The surface that this binder covered was a helical patch on bacterial pantothenate synthetase, where leucine, isoleucine and alanine side chains lay alongside an arginine, a glutamate and a histidine. All structures were modelled and all binding effects predicted from them, with nothing measured.

The target sequence: MQILKTIADMRQATTAARLASNAPIGLVPTMGALHEGHLSLVRAASQQCGTVVVSIFVNPTQFAPGEDLDRYPRTLEADLALLEQEGVDLVFVPSAREMYPNGIAATIVSTHVEVPEISDRLDGLSRPGHFRAVATVVAKLFHIVGPDLAFFGAKDAVQVAVLRAMVRDLDFPLRIVVCPTVRDADGLALSSRNSFLTPQERTHALTLSRALETARLIASHGSPTAEALREAMLSLLHGDLGVRVDYAEVVHPDTLEPLAHIRDGALLAVAAWVGETRLIDNLLLSPPTLPSPPTLKPARTEAHA

The starting minibinder, 71 residues long: STLTPKVARRFEQALKDFGLNPDFDYAEFVRRLFAEDDDALVAWLQEESGFTEKKARIALLMLKAIYKENQ

Predicted starting complex, target first:
Amino acid sequence: MQILKTIADMRQATTAARLASNAPIGLVPTMGALHEGHLSLVRAASQQCGTVVVSIFVNPTQFAPGEDLDRYPRTLEADLALLEQEGVDLVFVPSAREMYPNGIAATIVSTHVEVPEISDRLDGLSRPGHFRAVATVVAKLFHIVGPDLAFFGAKDAVQVAVLRAMVRDLDFPLRIVVCPTVRDADGLALSSRNSFLTPQERTHALTLSRALETARLIASHGSPTAEALREAMLSLLHGDLGVRVDYAEVVHPDTLEPLAHIRDGALLAVAAWVGETRLIDNLLLSPPTLPSPPTLKPARTEAHA
Amino acid sequence: STLTPKVARRFEQALKDFGLNPDFDYAEFVRRLFAEDDDALVAWLQEESGFTEKKARIALLMLKAIYKENQ
Repeated sequence: MQILKTIADMRQATTAARLASNAPIGLVPTMGALHEGHLSLVRAASQQCGTVVVSIFVNPTQFAPGEDLDRYPRTLEADLALLEQEGVDLVFVPSAREMYPNGIAATIVSTHVEVPEISDRLDGLSRPGHFRAVATVVAKLFHIVGPDLAFFGAKDAVQVAVLRAMVRDLDFPLRIVVCPTVRDADGLALSSRNSFLTPQERTHALTLSRALETARLIASHGSPTAEALREAMLSLLHGDLGVRVDYAEVVHPDTLEPLAHIRDGALLAVAAWVGETRLIDNLLLSPPTLPSPPTLKPARTEAHA
Repeated sequence: STLTPKVARRFEQALKDFGLNPDFDYAEFVRRLFAEDDDALVAWLQEESGFTEKKARIALLMLKAIYKENQ
């Protein structure tokens, strides 16, 4: 496993990897403090790519003043040990000065990447400028690393929608791969911010995943309106006095626009405060499938390894 | 009529989440489900819970989904 701290060294390493193999280069962008959710992305990249690059960079430009930048966990040595155990080839660990040599103040950063409208929906409504900062740093990482595939978790739905639109609209020569949200046995979505929850707060946090699961259950056994699903999620979230709802919405998975019906699929998205910690979660509803054909006889079980 | 252990836990959690009485009778719900239309079921849920019509319709959707999962 090679650790790279400069843009020049990272470019040299990916250039060498392309000269050595035609296999795809995969990128897993992270802010460190790795957990099983990040490692699931690394494993997905290892299955699809010949060279796996992980970036570890706490981007200061995507935190508002008074947000959790200072308390964001930083565990580089443990992160590198986990990545080495997973067989990662390259790790990019730039400093803030390497990524932003002229500083990070909004008046100094001269170039931004922005995805209008999508960036202002859901989490973007309460976090002005956040998804511009995400798009900008990810665009930089894509140019620095030059991956064929980039891997992101489904938990950050606005981030996924913004980055898919950016890649499409700016003709980046790569594909976004979205991996399922990893959850604890009780359904809590894995997140670095879960470390901020007390044991009692963690119990309240489960209401987010239960709200999504209830809406999914309702959707799988009928033809509910989007309003009915939204109201079901709100009923559960408002029913928990340890949860302060930010939003519960039924939206188009790509544009994040509110939907009236779910016949073509939908994204269920929730956000709430549990204590001082803001949590997000979502669940993708696929379009209803055609009625299953009559039960088929079991296929032969012969293995063709 | 009889709930499996897994569905029984889901049913109990759903009662808590929607604010339905913990003594809510699943067997009585199933009996009414086969005997009455949705408007009658909503009216019954409103009497049992004090819910608004809107909340009772959402609760009915949840209860029907649990019934179907138990089949």

Two binder helices made the contacts. On helix 1, Gln13 rested against the target's Arg210, Asp17 formed a salt bridge with that arginine and touched Leu236, and Phe18 met Thr214 and Leu236. On helix 4, Lys54 paired with the target's Glu227 and touched Glu231, Ile58 covered Ala228, Glu231 and Ala232, and Leu61 met Ile218. Farther along, Ala65, Lys68 and Glu69 gathered around the target's His221. Throughout, residues numbered above 200 are the target's.

The first candidate, R10M+K68Y, was a better predicted binder than the start. On helix 1, Met10 settled against Leu217, which arginine had only grazed, plausibly a better match for a nonpolar surface. Tyr68 stayed against His221 but lost lysine's hydrogen bond to its backbone. The binder also shifted, and neither replacement could be credited alone. Both entered the running best.

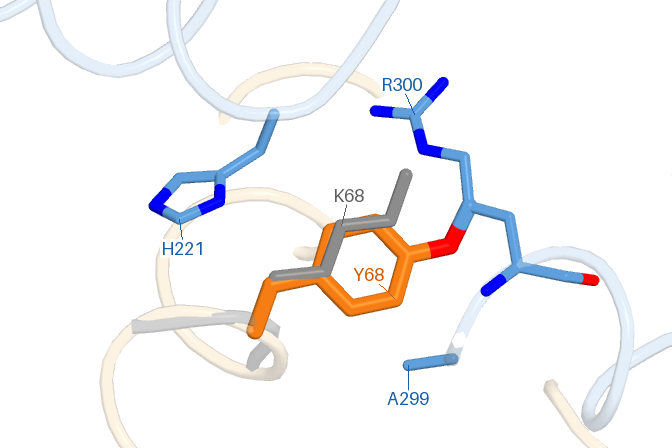
K68Y near target His221, Ala299 and Arg300, with the old binder laid onto the new pose, the old side chain gray, the new orange and target residues blue. Only one of the repeated predictions is pictured each time, with dashes for its possible hydrogen bonds; some don't hold up in repeat predictions, and the text doesn't count them.

F34I+A65M gave a far poorer predicted binder and was dropped. Phe34, on helix 2, had made no consistent target contact, while Ala65 had sat against Leu217. Methionine may have been too large for that space, but this candidate could not be placed confidently on the target, so crowding remained an inference.

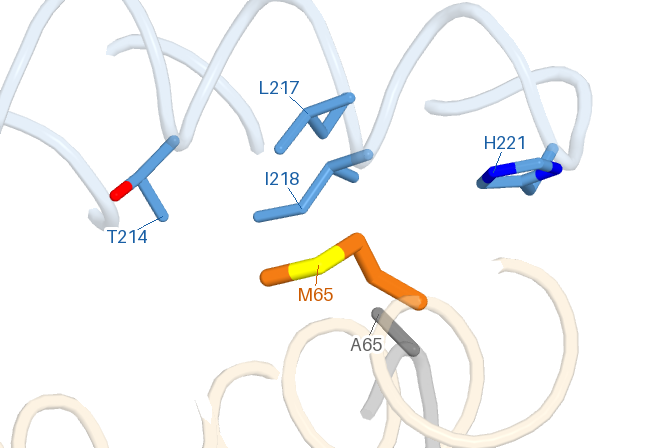
A65M with target Thr214, Leu217, Ile218 and His221.

With L33Y+K54Q, the design became a poorer predicted binder than the running best. Tyr33, on helix 2, gained packing and a backbone hydrogen bond with Lys297, and Gln54 hydrogen-bonded to Glu231, where lysine had simply rested. The pose moved too. The added bonds did not explain the decline, although removing a positive charge beside a glutamate might have contributed.

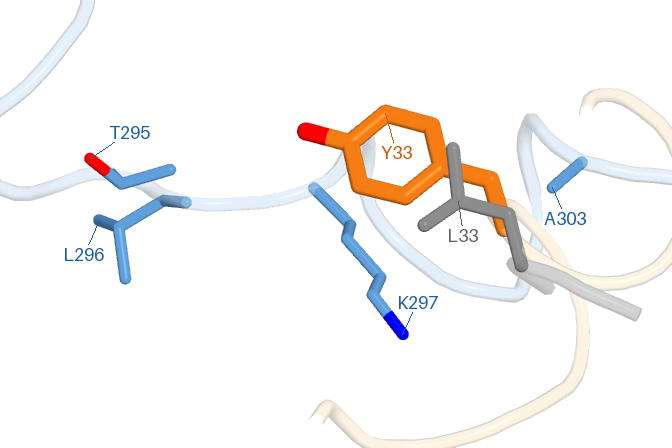
L33Y with target Thr295, Leu296, Lys297 and Ala303.

D38S+E69H was about as good a predicted binder as the running best, which stayed in place. Position 38, on helix 3, had no lasting target contact in either form. His69 kept glutamate's contact with Leu217 but lost the hydrogen bond to His221, while Ala65 reached Ile218 in a shifted pose. That bond therefore seemed dispensable, or its loss was offset.

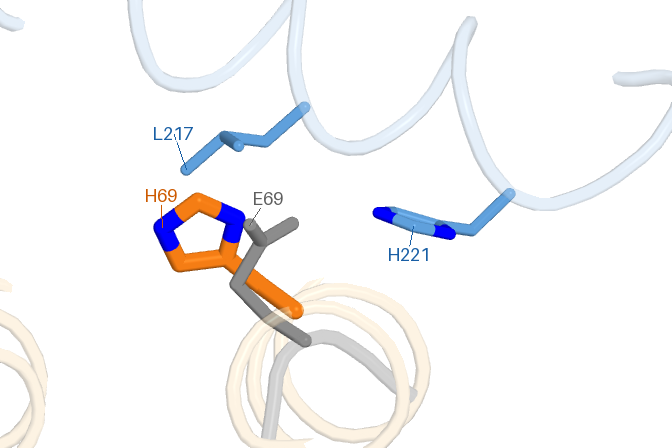
E69H beside target Leu217 and His221.

Next came Q13R+L33Y, a poorer predicted binder. Tyr33 again reached Lys297, and the binder again moved. Arg13 stayed against the target's Arg210 but now brought a like charge close to it, and the salt bridge from Asp17 disappeared. Repulsion was a reasonable explanation, though L33Y, present in both this and an earlier decline, could have shared the blame.

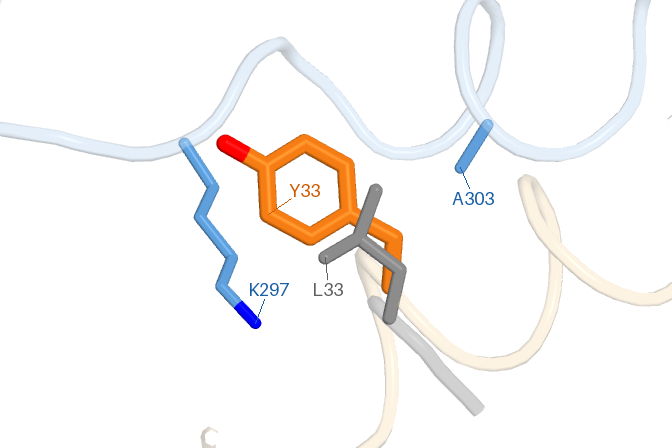
L33Y near target Lys297 and Ala303.

V7N+Y68K produced a better predicted binder. The restored Lys68 recovered its hydrogen bond to the backbone of His221, while position 7, on helix 1, made no steady contact before or after. As the pose adjusted, Phe11 took over from Met10 against Leu217, Phe18 exchanged Thr214 for Ser235, and Ala65 gained Ile218. The recovered bond may have helped, but was not tested alone. The running best now carried V7N+R10M.

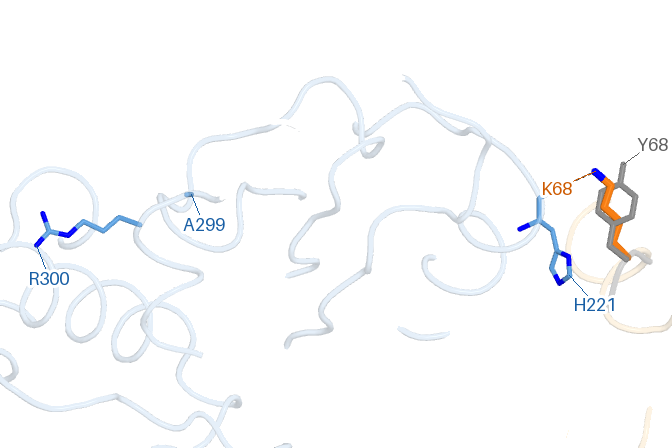
Y68K with target His221, Ala299 and Arg300.

A far poorer predicted binder resulted from A14K+F18V+I58Y. On helix 1, Ala14 had lightly brushed Arg210, Thr214 and Leu236, and Phe18 had lain against Ser235 and Leu236. Ile58 had covered Ala228, Glu231 and Ala232. No reliable pose emerged. A positive charge near arginine, the loss of an aromatic ring and extra bulk against the target's helix were all possible causes.

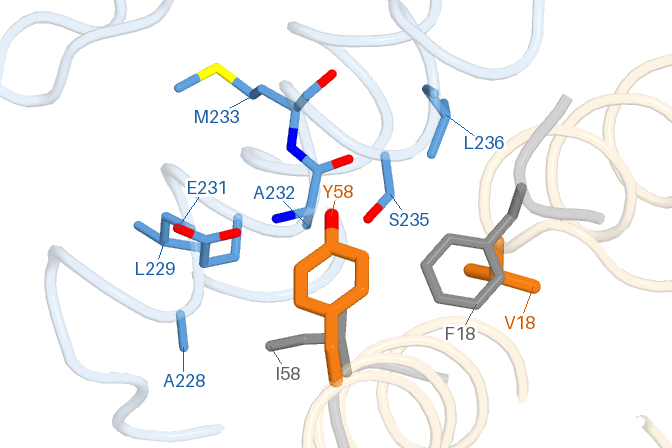
I58Y and F18V, laid onto the earlier design's pose, with target Ala228, Glu231, Ala232, Ser235 and Leu236.

A14I+D17S was a poorer predicted binder as well. Ile14, despite its size, only grazed Leu236. Ser17 still touched that leucine but, short and neutral, could not replace aspartate's salt bridge with Arg210. Among other rearrangements, the binder's Arg9 came near Arg210 and Phe18 left Leu236. The target's arginine had thus traded an attraction for a repulsion, which probably contributed.

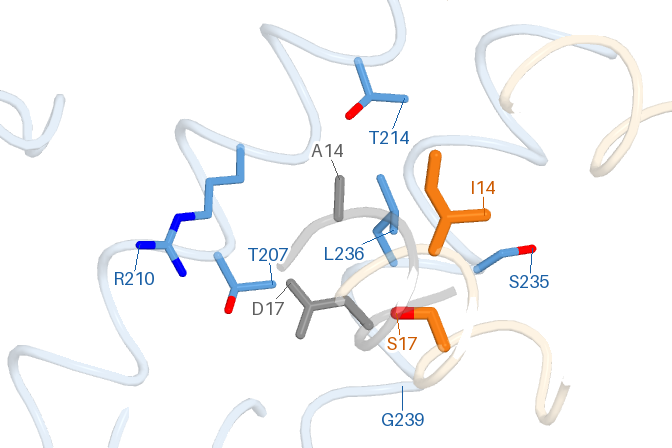
D17S and A14I with target Arg210, Thr214, Ser235 and Leu236.

The candidate Q13E+K54R+L61K proved a much poorer predicted binder. Gln13 had touched Arg210, Lys54 had by now formed a salt bridge with Glu231, and Leu61 had skimmed Ile218 and Ala228. Glutamate at 13 and arginine at 54 looked compatible in charge, so suspicion fell on putting lysine near nonpolar residues at 61. Without a trustworthy pose, that stayed a guess.

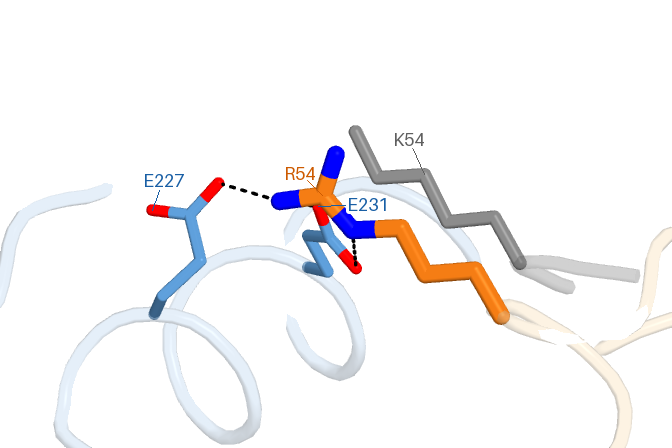
K54R near target Glu227 and Glu231.

F24L+D38K+F51V made a better predicted binder, and all three replacements joined the running best. Positions 24 and 51 lay in loops and position 38 in helix 3, and none held a steady target contact before or after. Elsewhere, Asp17 added packing against Arg210, Phe18 regained Thr214 and Met62 on helix 4 reached Leu217, while Phe11 left Leu217 and Ala65 left Ile218. The benefit may have been indirect, through how the contacting helices sat.

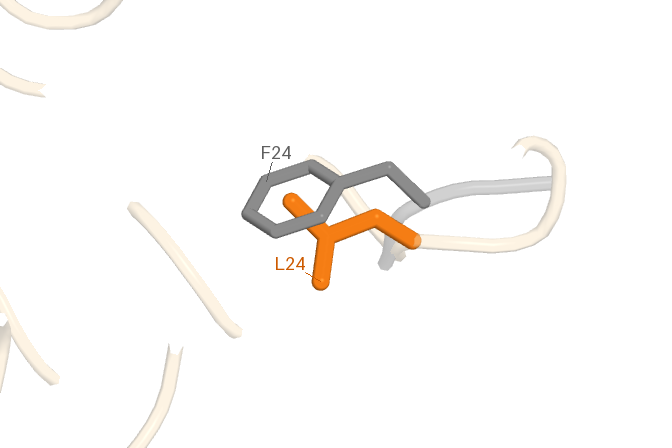
F24L, with no target residue close enough to be drawn.

Against this running best, M10W+D17N+E69K was a far poorer predicted binder. Met10 had only brushed Leu217, but Asp17 had paired with Arg210, and Glu69 had touched Leu217 and hydrogen-bonded to His221. The replacements added a bulky ring, neutralized one acid and reversed the charge of the other. No dependable placement was found, and their effects could not be separated.

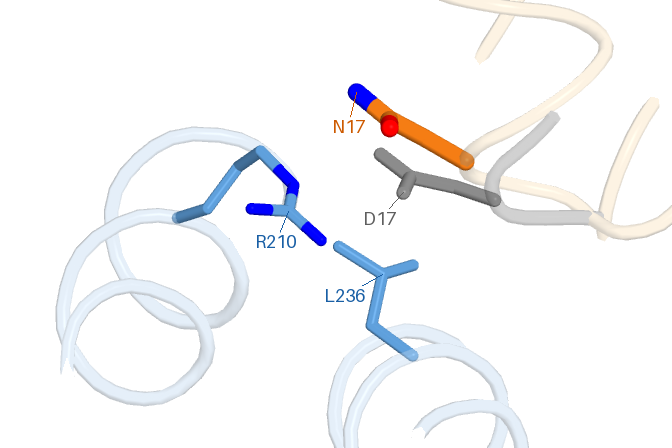
D17N, laid onto the earlier design's pose, with target Arg210 and Leu236.

D17Q+K68I also yielded a much poorer predicted binder. Gln17 kept Leu236 but lost the salt bridge to Arg210, and Ile68 stayed against His221 with no side-chain donor for its backbone. The binder shifted, bringing Phe18 to Ala232 but parting Gln13 from Arg210, Phe18 from Thr214 and Met62 from Leu217. The remaining packing apparently could not make up for losing both polar links.

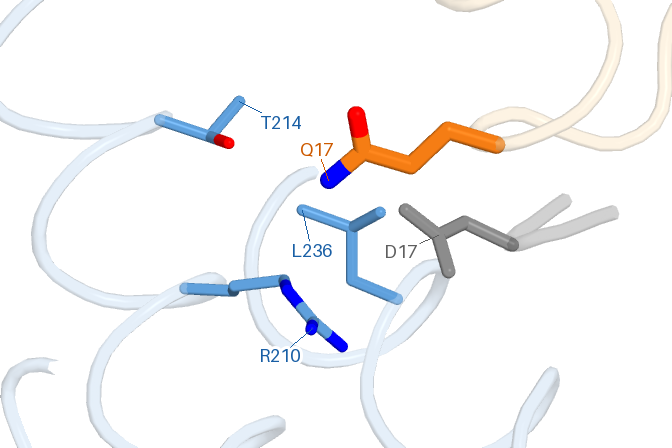
D17Q with target Arg210, Thr214 and Leu236.

K54R+K55N+A65L left the design a far poorer predicted binder. Along helix 4, Lys54 had paired with Glu231, Lys55 had grazed Ser235, and Ala65 had nestled against Leu217 and His221. As with methionine at 65, the model found no convincing pose, which suggested limited room there. Yet K54R had also appeared in an earlier candidate without a clear pose, so it remained suspect.

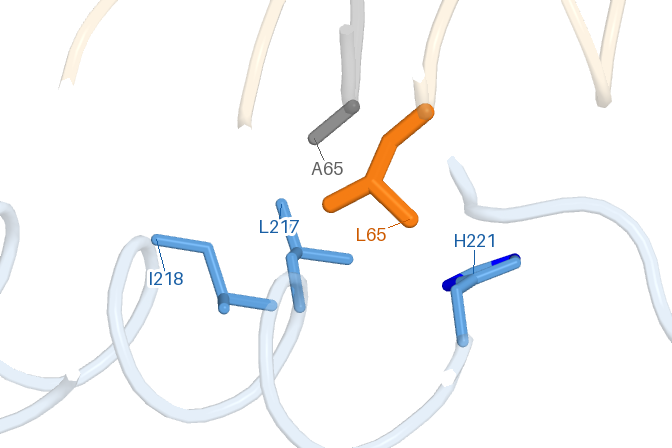
A65L with target Leu217, Ile218 and His221.

With M62V+K68L, the result was a considerably poorer predicted binder. Met62 had spanned Thr214, Leu217 and Ile218, whereas the shorter valine missed Leu217. Leu68 touched His221 without lysine's hydrogen bond. Elsewhere, Met10 gained Leu217 and Ile58 lost Ala228. The shorter reach, the missing bond or both could have accounted for the drop.

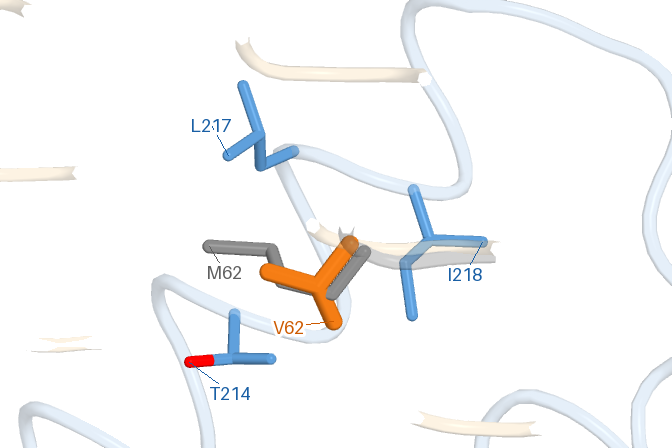
M62V with target Thr214, Leu217 and Ile218.

Q13K+I58L was a far poorer predicted binder than the running best. Lys13, like arginine before it, set a positive charge beside Arg210. Leu58 kept Glu231 and Ala232 but lost Ala228, hinting that branching mattered even between side chains of equal size. Asp17 also lost its packing against Arg210, and Phe18 its contact with Ser235. Neither replacement was kept.

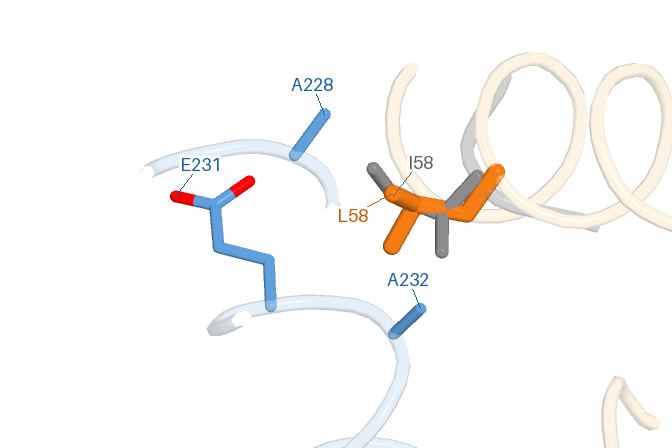
I58L with target Ala228, Glu231 and Ala232.

The best design overall carried V7N+R10M+F24L+D38K+F51V. It was a far better predicted binder than the start, with a confidently modelled interface, although none of those five positions was among its main contacts.

Its sequence: STLTPKNARMFEQALKDFGLNPDLDYAEFVRRLFAEDKDALVAWLQEESGVTEKKARIALLMLKAIYKENQ

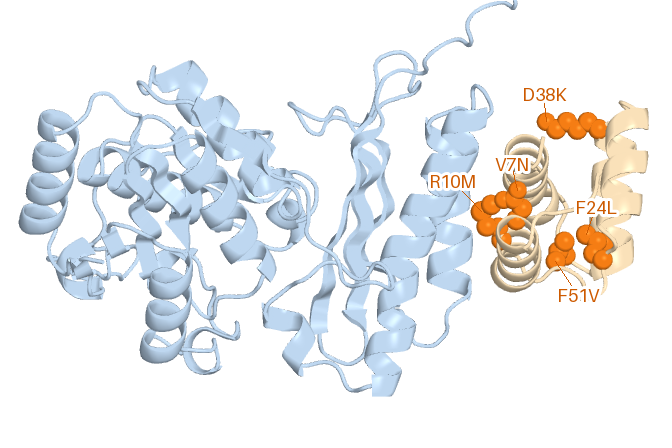
The whole final complex, with the target pale blue, the binder pale orange and side chains that differ from the start as orange spheres.

What the predictions favored against this target was a nonpolar center flanked by polar links. On binder helix 1, that meant neutral Gln13 and acidic Asp17 at Arg210, with aromatic Phe18 across Thr214, Ser235 and Leu236. On helix 4, it meant Lys54 paired with Glu231, branched Ile58 over Ala228 and Ala232, Leu61 against Ile218, long Met62 reaching Leu217, and small Ala65. Lys68 and Glu69 hydrogen-bonded to His221, with the bond from Glu69 appearing less important. Because replacements always came in groups, the cautions remained inferences: the predictions disfavored a positive charge at 13, loss of the acid at 17, bulk at 65 and aliphatic side chains at 68.